The target is a DUF1963 domain-containing protein from Achromobacter.

Target sequence: METQELGANAAGGPDGEPFNLRASSYFLLQAEHCCTACGQASRVYALAVPPGHESTEADLDLDDIDADSPGLDAQAFRDWLFSPARWQAIDGPAMISSIRALSPSVAHALRALAPRFRPNPERGGQWSNFCEHCDAPIWDGALFPTPGQAFCPRDAEAASHIAARPVDAPFEAYFGMCWTDSYRNKWPLFSRMGYDCAEDE

Starting binder sequence: SRREYLDRVIEAAEELIRELEGGFPLPPPVDRFRRQLIFKLEDLIEFLPEMDEPEDFKRDFVEKAEEAIEKLKEFG

Modelled complex:
Amino acid sequence: METQELGANAAGGPDGEPFNLRASSYFLLQAEHCCTACGQASRVYALAVPPGHESTEADLDLDDIDADSPGLDAQAFRDWLFSPARWQAIDGPAMISSIRALSPSVAHALRALAPRFRPNPERGGQWSNFCEHCDAPIWDGALFPTPGQAFCPRDAEAASHIAARPVDAPFEAYFGMCWTDSYRNKWPLFSRMGYDCAEDE
Amino acid sequence: SRREYLDRVIEAAEELIRELEGGFPLPPPVDRFRRQLIFKLEDLIEFLPEMDEPEDFKRDFVEKAEEAIEKLKEFG
Repeated sequence: METQELGANAAGGPDGEPFNLRASSYFLLQAEHCCTACGQASRVYALAVPPGHESTEADLDLDDIDADSPGLDAQAFRDWLFSPARWQAIDGPAMISSIRALSPSVAHALRALAPRFRPNPERGGQWSNFCEHCDAPIWDGALFPTPGQAFCPRDAEAASHIAARPVDAPFEAYFGMCWTDSYRNKWPLFSRMGYDCAEDE
Repeated sequence: SRREYLDRVIEAAEELIRELEGGFPLPPPVDRFRRQLIFKLEDLIEFLPEMDEPEDFKRDFVEKAEEAIEKLKEFG
């Protein structure tokens, strides 16, 4: 039996940060990236969630608090902070990056499916891809934000080279960045996963 | 938009800072929210060079974000 009261010290989990994303299913994506350290093509992985996923991400609109009162009092702020309404359902799909935590069941599945996508001790345990040839870490900024990168294909042909594996199991994560509709090139990738993300930029 | 999102994160951080400077208590859920804002701002600063936004906006964001991070860390 454990010698410490886990509930007393772990809001949202025994040893980790609380999750800020949850979904009933997810996709494991696989693409190729030219490693800048060794020049060889390496497999890289990403996680995506369907429309209807929920997030407590920093959409910190305080509309649920009586904003017409002069000065926000401490109780109203606290009530909002702990409100179930902080979990917001998101209408579109998303890819996530800068992942600081995954639920144990997701982490377990990834040990088999994506062994070189794992926590990086040199980045405080943030999940990172590592080159399959030289084991150099691959920064998420080299994979997601710019058209032509592994997870930002420019067109349907480029997107067709990205494998998308559906996983019909609950998903929980603490992510730092999400990629939904910030670039028009993301549409071809989401279509590969069966999501209609038409040009609603 | 991306820019609107970045502005909202700064606004949230500045609101929490105002509350904490005003004496709002720091129980575990508030402390967790403080740490989450720090992490979010650090991630945004790291990714900002790769974003297609005007350089003036990026510079202003970094200044505000670094100041907010510094202030938020002082309450931990």

All structures and effects on binding described here are computed by a prediction model, and none has been measured in a laboratory.

## Round 1: R32E/E46R

Both mutations reverse a charge on the binder's second helix. Arg32 rests against the target's Pro18, while Glu46 forms a salt bridge with the target's Arg123 and both hydrogen-bonds to and lies against its Trp139. Computed binding goes down, so the starting design remains the incumbent, the best so far. The variant cannot be placed reliably. Arg46 would plausibly repel Arg123, but either mutation could be responsible.

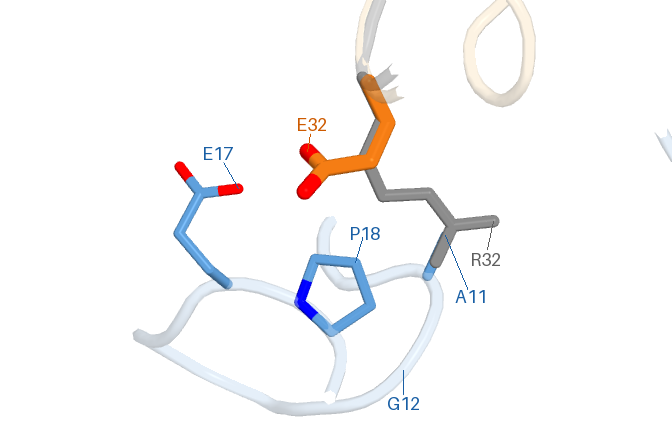
R32E laid onto the earlier pose near the target's Glu17 and Pro18, with the old side chain gray, the new one orange and target residues blue. Each close-up shows one of several predicted models, with close polar atoms joined by dashes; the text follows the consensus of the predictions, so the two can differ.

## Round 2: E46M

This time the binder's Glu46, partner to the target's Arg123 and Trp139, changes alone. The result is a predicted loss, again without a trustworthy pose. Methionine is similarly long and flexible but uncharged, which suggests that this site needs the carboxylate and that filling the space is not enough.

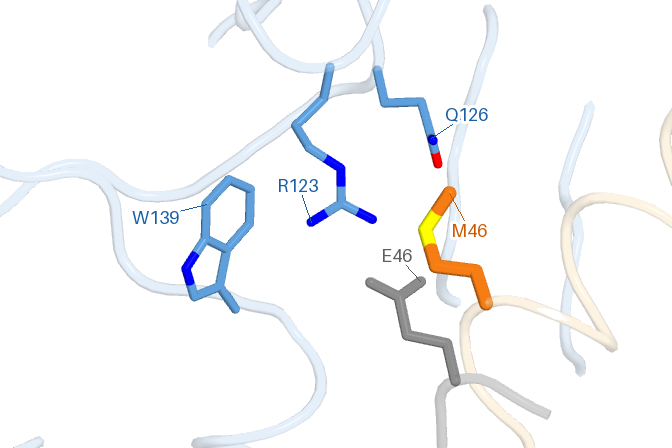
E46M with the target's Arg123, Gln126 and Trp139.

## Round 3: L44Y

Leu44, on the binder's second helix, leans on Met177 in a target strand. With tyrosine there, computed binding goes up, and the variant becomes the incumbent. Tyr44 keeps the Met177 contact, and aromatic rings often pair well with methionine's polarizable sulfur. Elsewhere, binder Met51 reaches target Trp179, and new hydrogen bonds link binder Arg2 to the backbone of target Cys178 and the backbone of binder Glu50 to target Thr146. Some of the benefit may therefore be indirect.

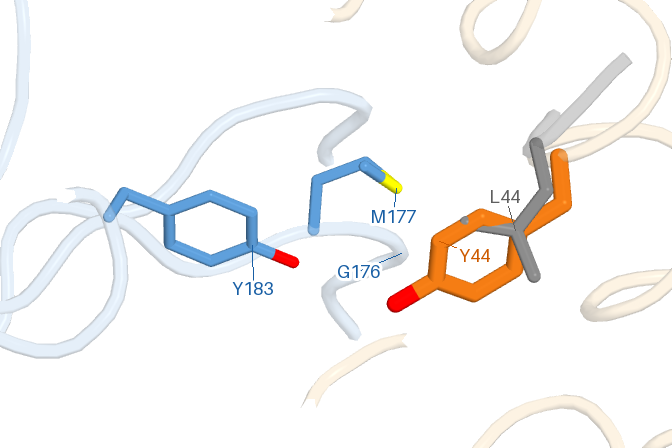
L44Y beside the target's Gly176, Met177 and Tyr183.

## Round 4: A12L/L16D

On the binder's first helix, Ala12 only grazes the target's Phe77, while Leu16 packs against it. Together the mutations bring a predicted gain, and both are carried forward.

The binder settles into a different position. Leu12 lies against Ala74, Phe77 and Arg78 on a target helix, and Asp16 forms a salt bridge with Arg78. Binder Tyr5 trades its hydrogen bond to target Glu57 for packing on Leu81, and binder Arg8 reaches target Phe77 and the backbone of Leu72. Moving the nonpolar bulk back one helical turn and putting an acid in its place appears to suit this surface, though neither mutation can be credited separately.

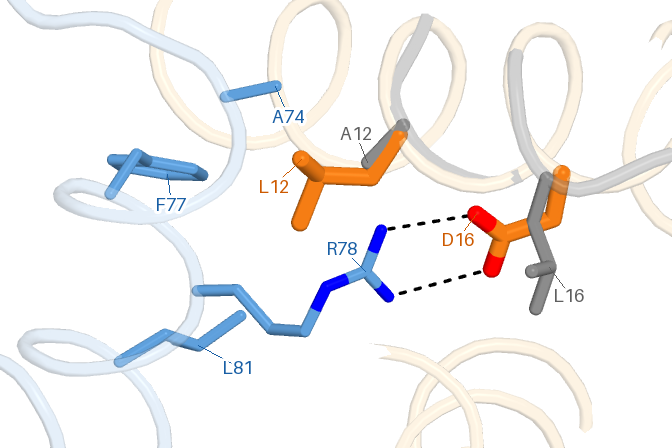
A12L/L16D by the target's Ala74, Phe77, Arg78 and Leu81, with the old binder laid onto the new pose.

## Round 5: R2Y/E50Y

Arg2, at the start of the binder's first helix, just brushes the target's Leu60. Glu50, at the end of the second helix, packs against the target's Pro145 and hydrogen-bonds to its Thr146. Computed binding drops sharply, and the incumbent stays. With no reliable pose and two distant sites altered, this round cannot show which tyrosine is responsible.

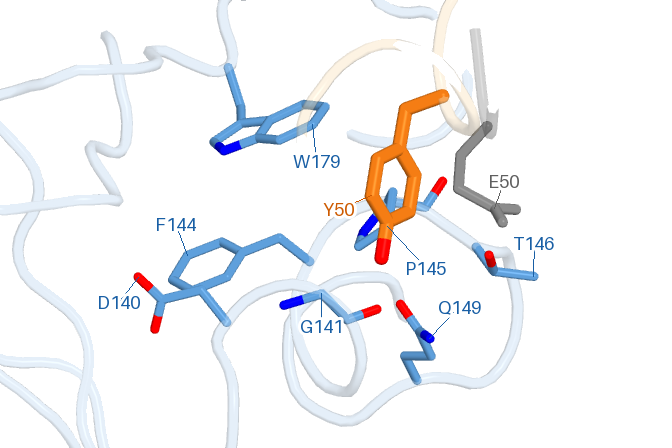
E50Y laid onto the earlier pose near the target's Pro145, Thr146 and Trp179.

## Round 6: R2Y

Now only the binder's Arg2, with its faint touch on the target's Leu60, is replaced. A large predicted loss follows, and the binder's placement is uncertain. R2Y is thus sufficient to account for the previous round, leaving E50Y an open question. So slight a contact does not explain so large an effect.

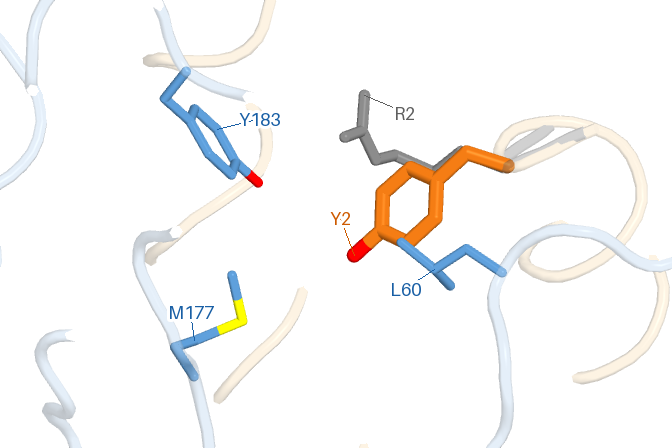
R2Y laid onto the earlier pose near the target's Leu60, Met177 and Tyr183.

## Round 7: R2Y/F39D

The same mutation of Arg2, near the target's Leu60, is paired with one at binder Phe39, which lies against Arg100 and Tyr174 on the target's strands. Computed binding goes down relative to the incumbent. In a shifted pose, Tyr2 has no consistent partner, while Asp39 forms a salt bridge with Arg100 and a hydrogen bond with Tyr174. The loss is smaller than with R2Y alone, hinting that aspartate suits these polar groups and offsets some of the damage.

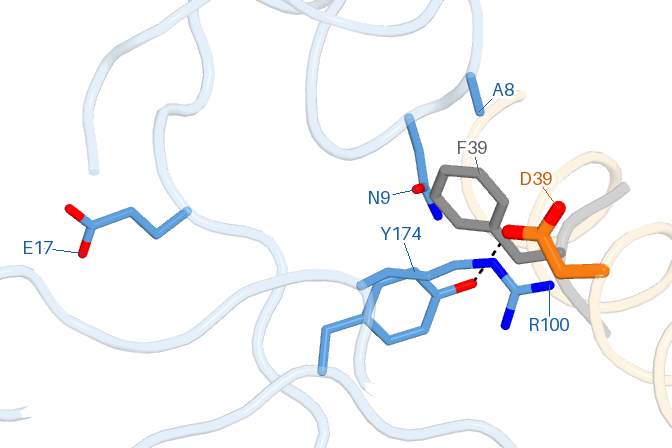
F39D with the target's Glu17, Arg100 and Tyr174.

## Round 8: D43E

Asp43, midway along the binder's second helix, forms a salt bridge with the target's Arg100, hydrogen-bonds to its Ser98 and sits against its Gly176 and Met177. Lengthening it to glutamate sends computed binding steeply down, leaving no dependable pose. The charge is unchanged, so geometry is the likely cause: an extra methylene may push the carboxylate past its partners or crowd the target's strand.

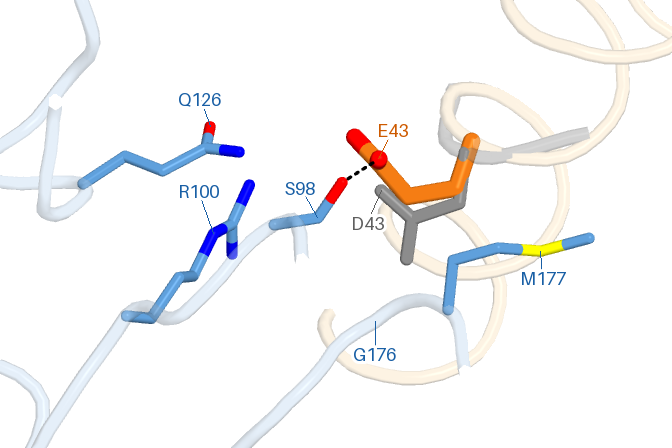
D43E among the target's Ser98, Arg100, Gly176 and Met177.

## Round 9: L12D

The binder's Leu12 nestles against the target's Ala74, Phe77 and Arg78. Aspartate here gives a large predicted loss, and the model finds no convincing placement. Although Arg78 is close, this site seems to call for nonpolar bulk. Aspartate covers less surface, and shedding its bound water to lie against Phe77 would be costly.

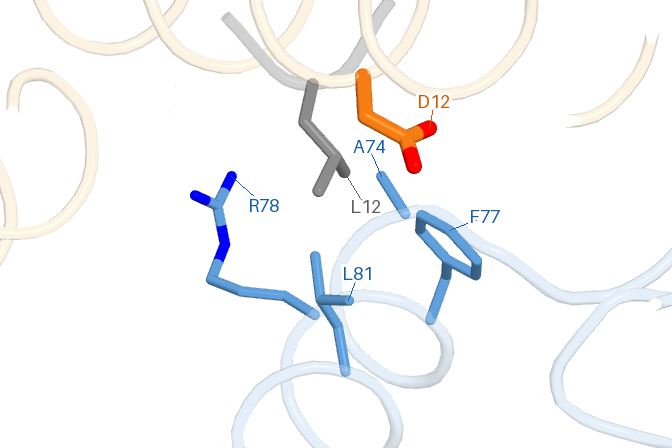
L12D laid onto the earlier pose by the target's Ala74, Phe77, Arg78 and Leu81.

## Round 10: F33Y/F39D/E50Y

Three positions along the binder's second helix change. Phe33 packs against the target's Arg78 and Phe82, Phe39 against its Arg100 and Tyr174, and Glu50 against its Pro145, with a hydrogen bond to Thr146. Computed binding goes up, and all three mutations join the incumbent.

Tyr33 keeps the same neighbours, Asp39 again makes its salt bridge to Arg100 and hydrogen bond to Tyr174, and Tyr50 lies against target Trp139 and Pro145. Binder Glu46 regains contact with Trp139, though hydrogen bonds are lost elsewhere, including that from binder Asp43 to target Ser98. Round 7 makes Asp39 a plausible contributor, and aromatic rings stack well on proline, but the credit cannot be divided.

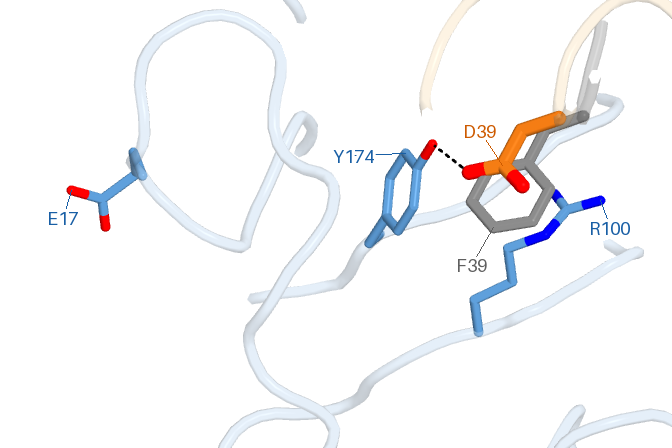
F39D near the target's Glu17, Arg100 and Tyr174.

## Round 11: Y33E

The binder's newly acquired Tyr33 rests on the target's Arg78 and Phe82. Exchanging it for glutamate yields a predicted gain and a new incumbent. Glu33 still touches Phe82 but now forms a salt bridge with Arg78, which probably offers more than the ring's packing did. Farther along the helix, binder Phe47 picks up target Pro145, while binder Glu46 loses target Trp139.

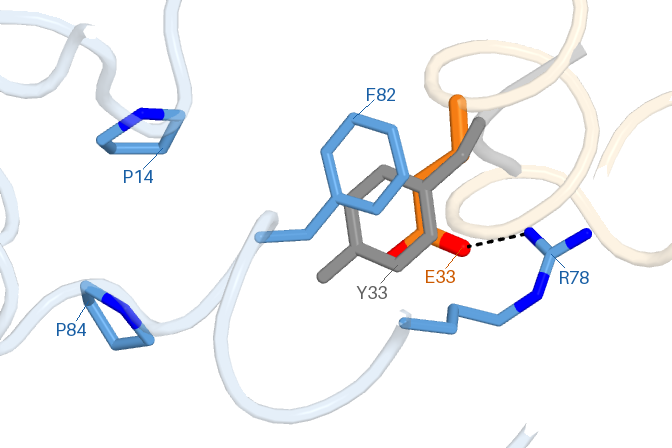
Y33E beside the target's Arg78, Phe82 and Pro84.

## Round 12: R2Y/R3E/E33Y

In the incumbent, Arg2 packs against the target's Leu60, Arg3 has no regular partner, and Glu33 engages the target's Arg78 and Phe82. Computed binding falls a long way. The binder shifts, Tyr2 and Glu3 make no lasting contact, and Tyr33 lies on target Phe77 and Leu81 with no salt bridge to Arg78. Earlier rounds count against both tyrosines, so little can be inferred about R3E.

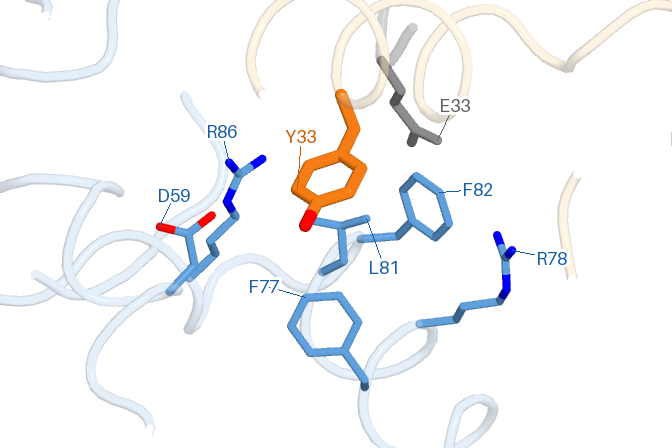
E33Y with the target's Phe77, Arg78, Leu81 and Phe82.

## Round 13: E46K/Y50V

Near the end of the binder's second helix, Glu46 pairs with the target's Arg123 and Tyr50 covers its Pro145. The predicted loss is large. Val50 still reaches Pro145, but Lys46, lying against target Trp139, puts a positive charge close to Arg123. The pose moves, and binder Asp39 loses its polar links to target Arg100 and Tyr174. Repulsion would fit the earlier results at position 46, although the smaller side chain at 50 may also contribute.

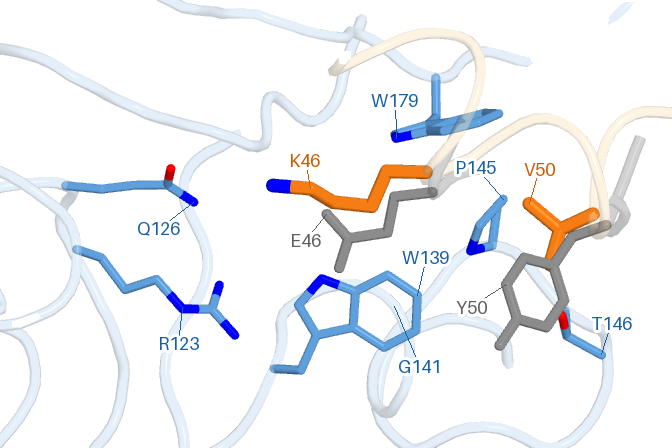
E46K/Y50V near the target's Arg123, Trp139 and Pro145.

## Round 14: R2Y

The binder's Arg2, which packs against the target's Leu60, is mutated alone in the current incumbent. Computed binding goes down, though less steeply than in round 6. Tyr2 lies on target Leu62 instead, and binder Asp43 loses touch with target Gly176. Other packing contacts appear, so the contacts give no clear reason for the loss.

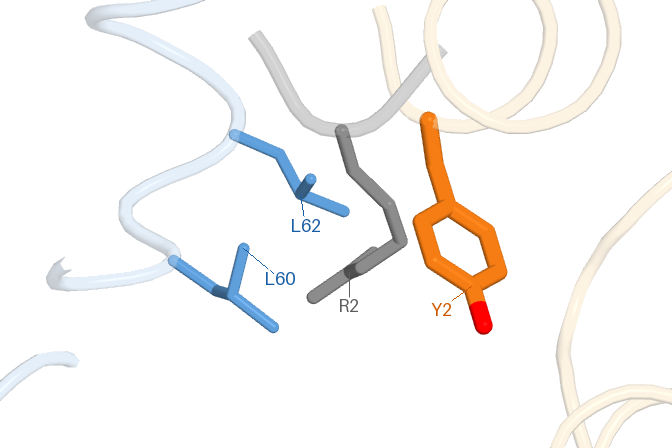
R2Y with the target's Leu60 and Leu62.

## Round 15: R2Y/F75W

Replacing Arg2, the neighbour of the target's Leu60, is combined with enlarging Phe75, which sits on the binder's third helix without a steady target contact. A large predicted loss results. Tyr2 only skims target Met177, and Trp75 finds no partner. As the pose shifts, binder Leu12 leaves target Ala74 and binder Asp39 stops packing on target Tyr174. The drop exceeds that for R2Y alone, so Trp75 may act indirectly, perhaps by disturbing the binder's own packing.

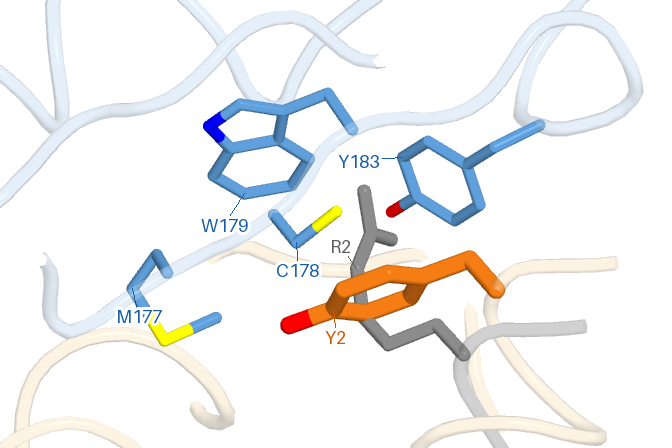
R2Y near the target's Met177, Trp179 and Tyr183, with the old binder laid onto the new pose.

## Round 16: D43L

The binder's Asp43 bridges to the target's Arg100 and sits against its Gly176. With leucine, which is similarly branched but uncharged, computed binding goes far down. Leu43 touches target Glu57 and Gly176, and the salt bridge is gone. In the altered pose, binder Asp39 loses its hydrogen bond to target Tyr174, and binder Lys40 approaches the like-charged target Arg86. Taken with D43E, this suggests that the position needs both a negative charge and a short reach.

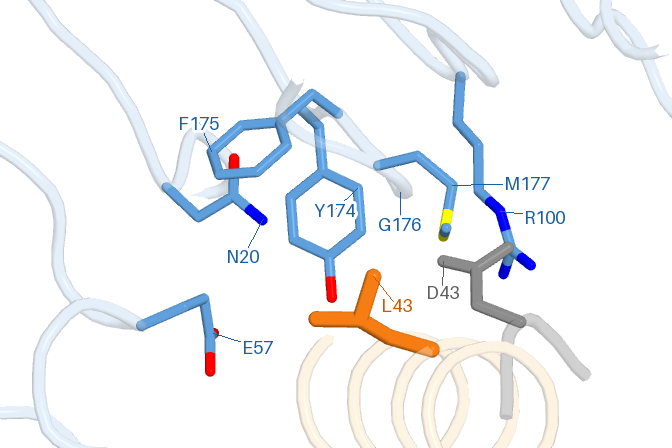
D43L among the target's Glu57, Arg100, Tyr174 and Gly176.

## Round 17: R8W

Arg8, on the binder's first helix, hydrogen-bonds to the backbone of the target's Leu72 and packs against that residue and Phe77. Computed binding is essentially unchanged with tryptophan, and the incumbent keeps its arginine. Trp8 spreads across target Leu72, Asp73, Ala74 and Phe77 but lacks the hydrogen bond. The broader packing may roughly compensate for it.

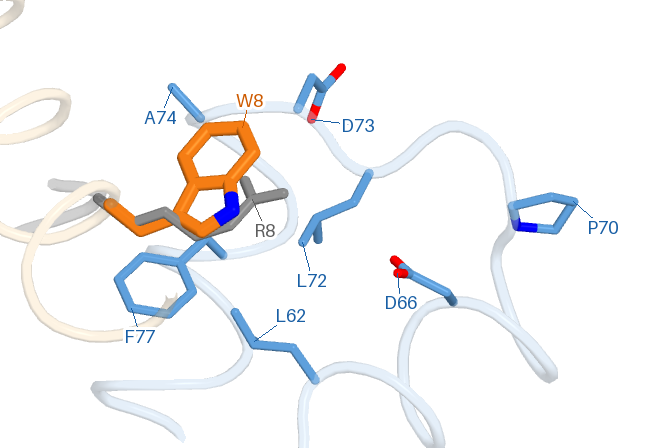
R8W against the target's Leu72, Asp73, Ala74 and Phe77.

## Round 18: L12E/E42R

Binder Leu12 packs against the target's Ala74, Phe77 and Arg78, while Glu42, on the second helix, forms a salt bridge with the target's Arg100. The pair produces a large predicted loss. Neither new side chain holds a target contact, and in the shifted pose binder Tyr5 and Arg8 leave Phe77, while binder Asp16 parts from Arg78. An acid at 12 echoes round 9, and Arg42 could repel Arg100, so both mutations are suspects.

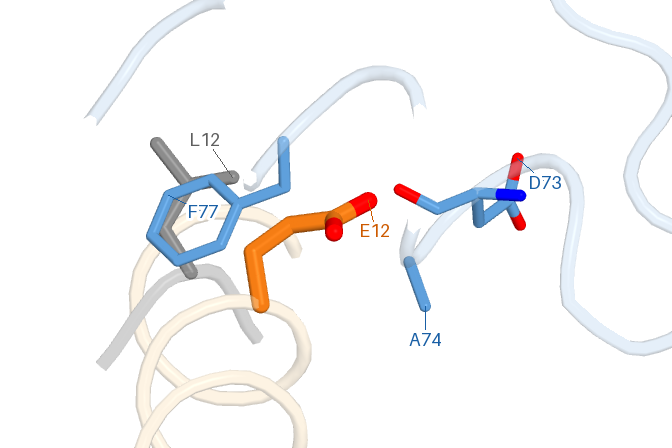
L12E near the target's Asp73, Ala74 and Phe77, with the old binder laid onto the new pose.

## The best design and what the target favors

The best design is the incumbent from round 11, carrying A12L/L16D/F33E/F39D/L44Y/E50Y. Its predicted binding is far better than the starting design's, and its interface is modelled with confidence.

Final binder sequence: SRREYLDRVIELAEEDIRELEGGFPLPPPVDRERRQLIDKLEDYIEFLPYMDEPEDFKRDFVEKAEEAIEKLKEFG

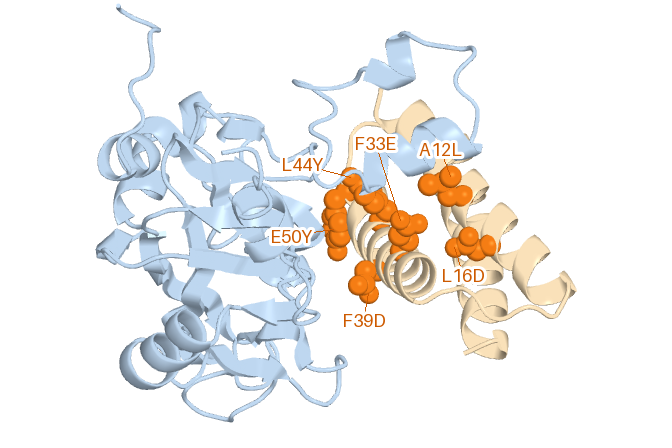
The whole final complex, with the target pale blue, the binder pale orange and the side chains that differ from the start as orange spheres.

The predictions favor a binder that meets the target's arginines with acids. Binder Asp16 and Glu33 pair with target Arg78, binder Asp39, Glu42 and Asp43 surround target Arg100, and binder Glu46 reaches target Arg123. Single mutations give the clearest support at 33, 43 and 46, with position 43 preferring aspartate even over glutamate. Binder Lys40 adds a bridge of the opposite polarity to target Glu57, though it is never varied.

Between these charges, the predictions favor nonpolar and aromatic packing. Binder Leu12, helped by Tyr5 and Val9, covers the target's helix around Phe77, and position 8 accepts either arginine or tryptophan. On the second helix, binder Tyr44 lies on target Met177, binder Phe47 spans the surface around target Met177 and Trp179, and binder Tyr50 rests on target Pro145.

The predictions argue against an acid at binder position 12, a longer or uncharged side chain at 43, and a neutral or positive one at 46. They also disfavor every variant with tyrosine in place of Arg2, even though that residue's contacts alone give little warning.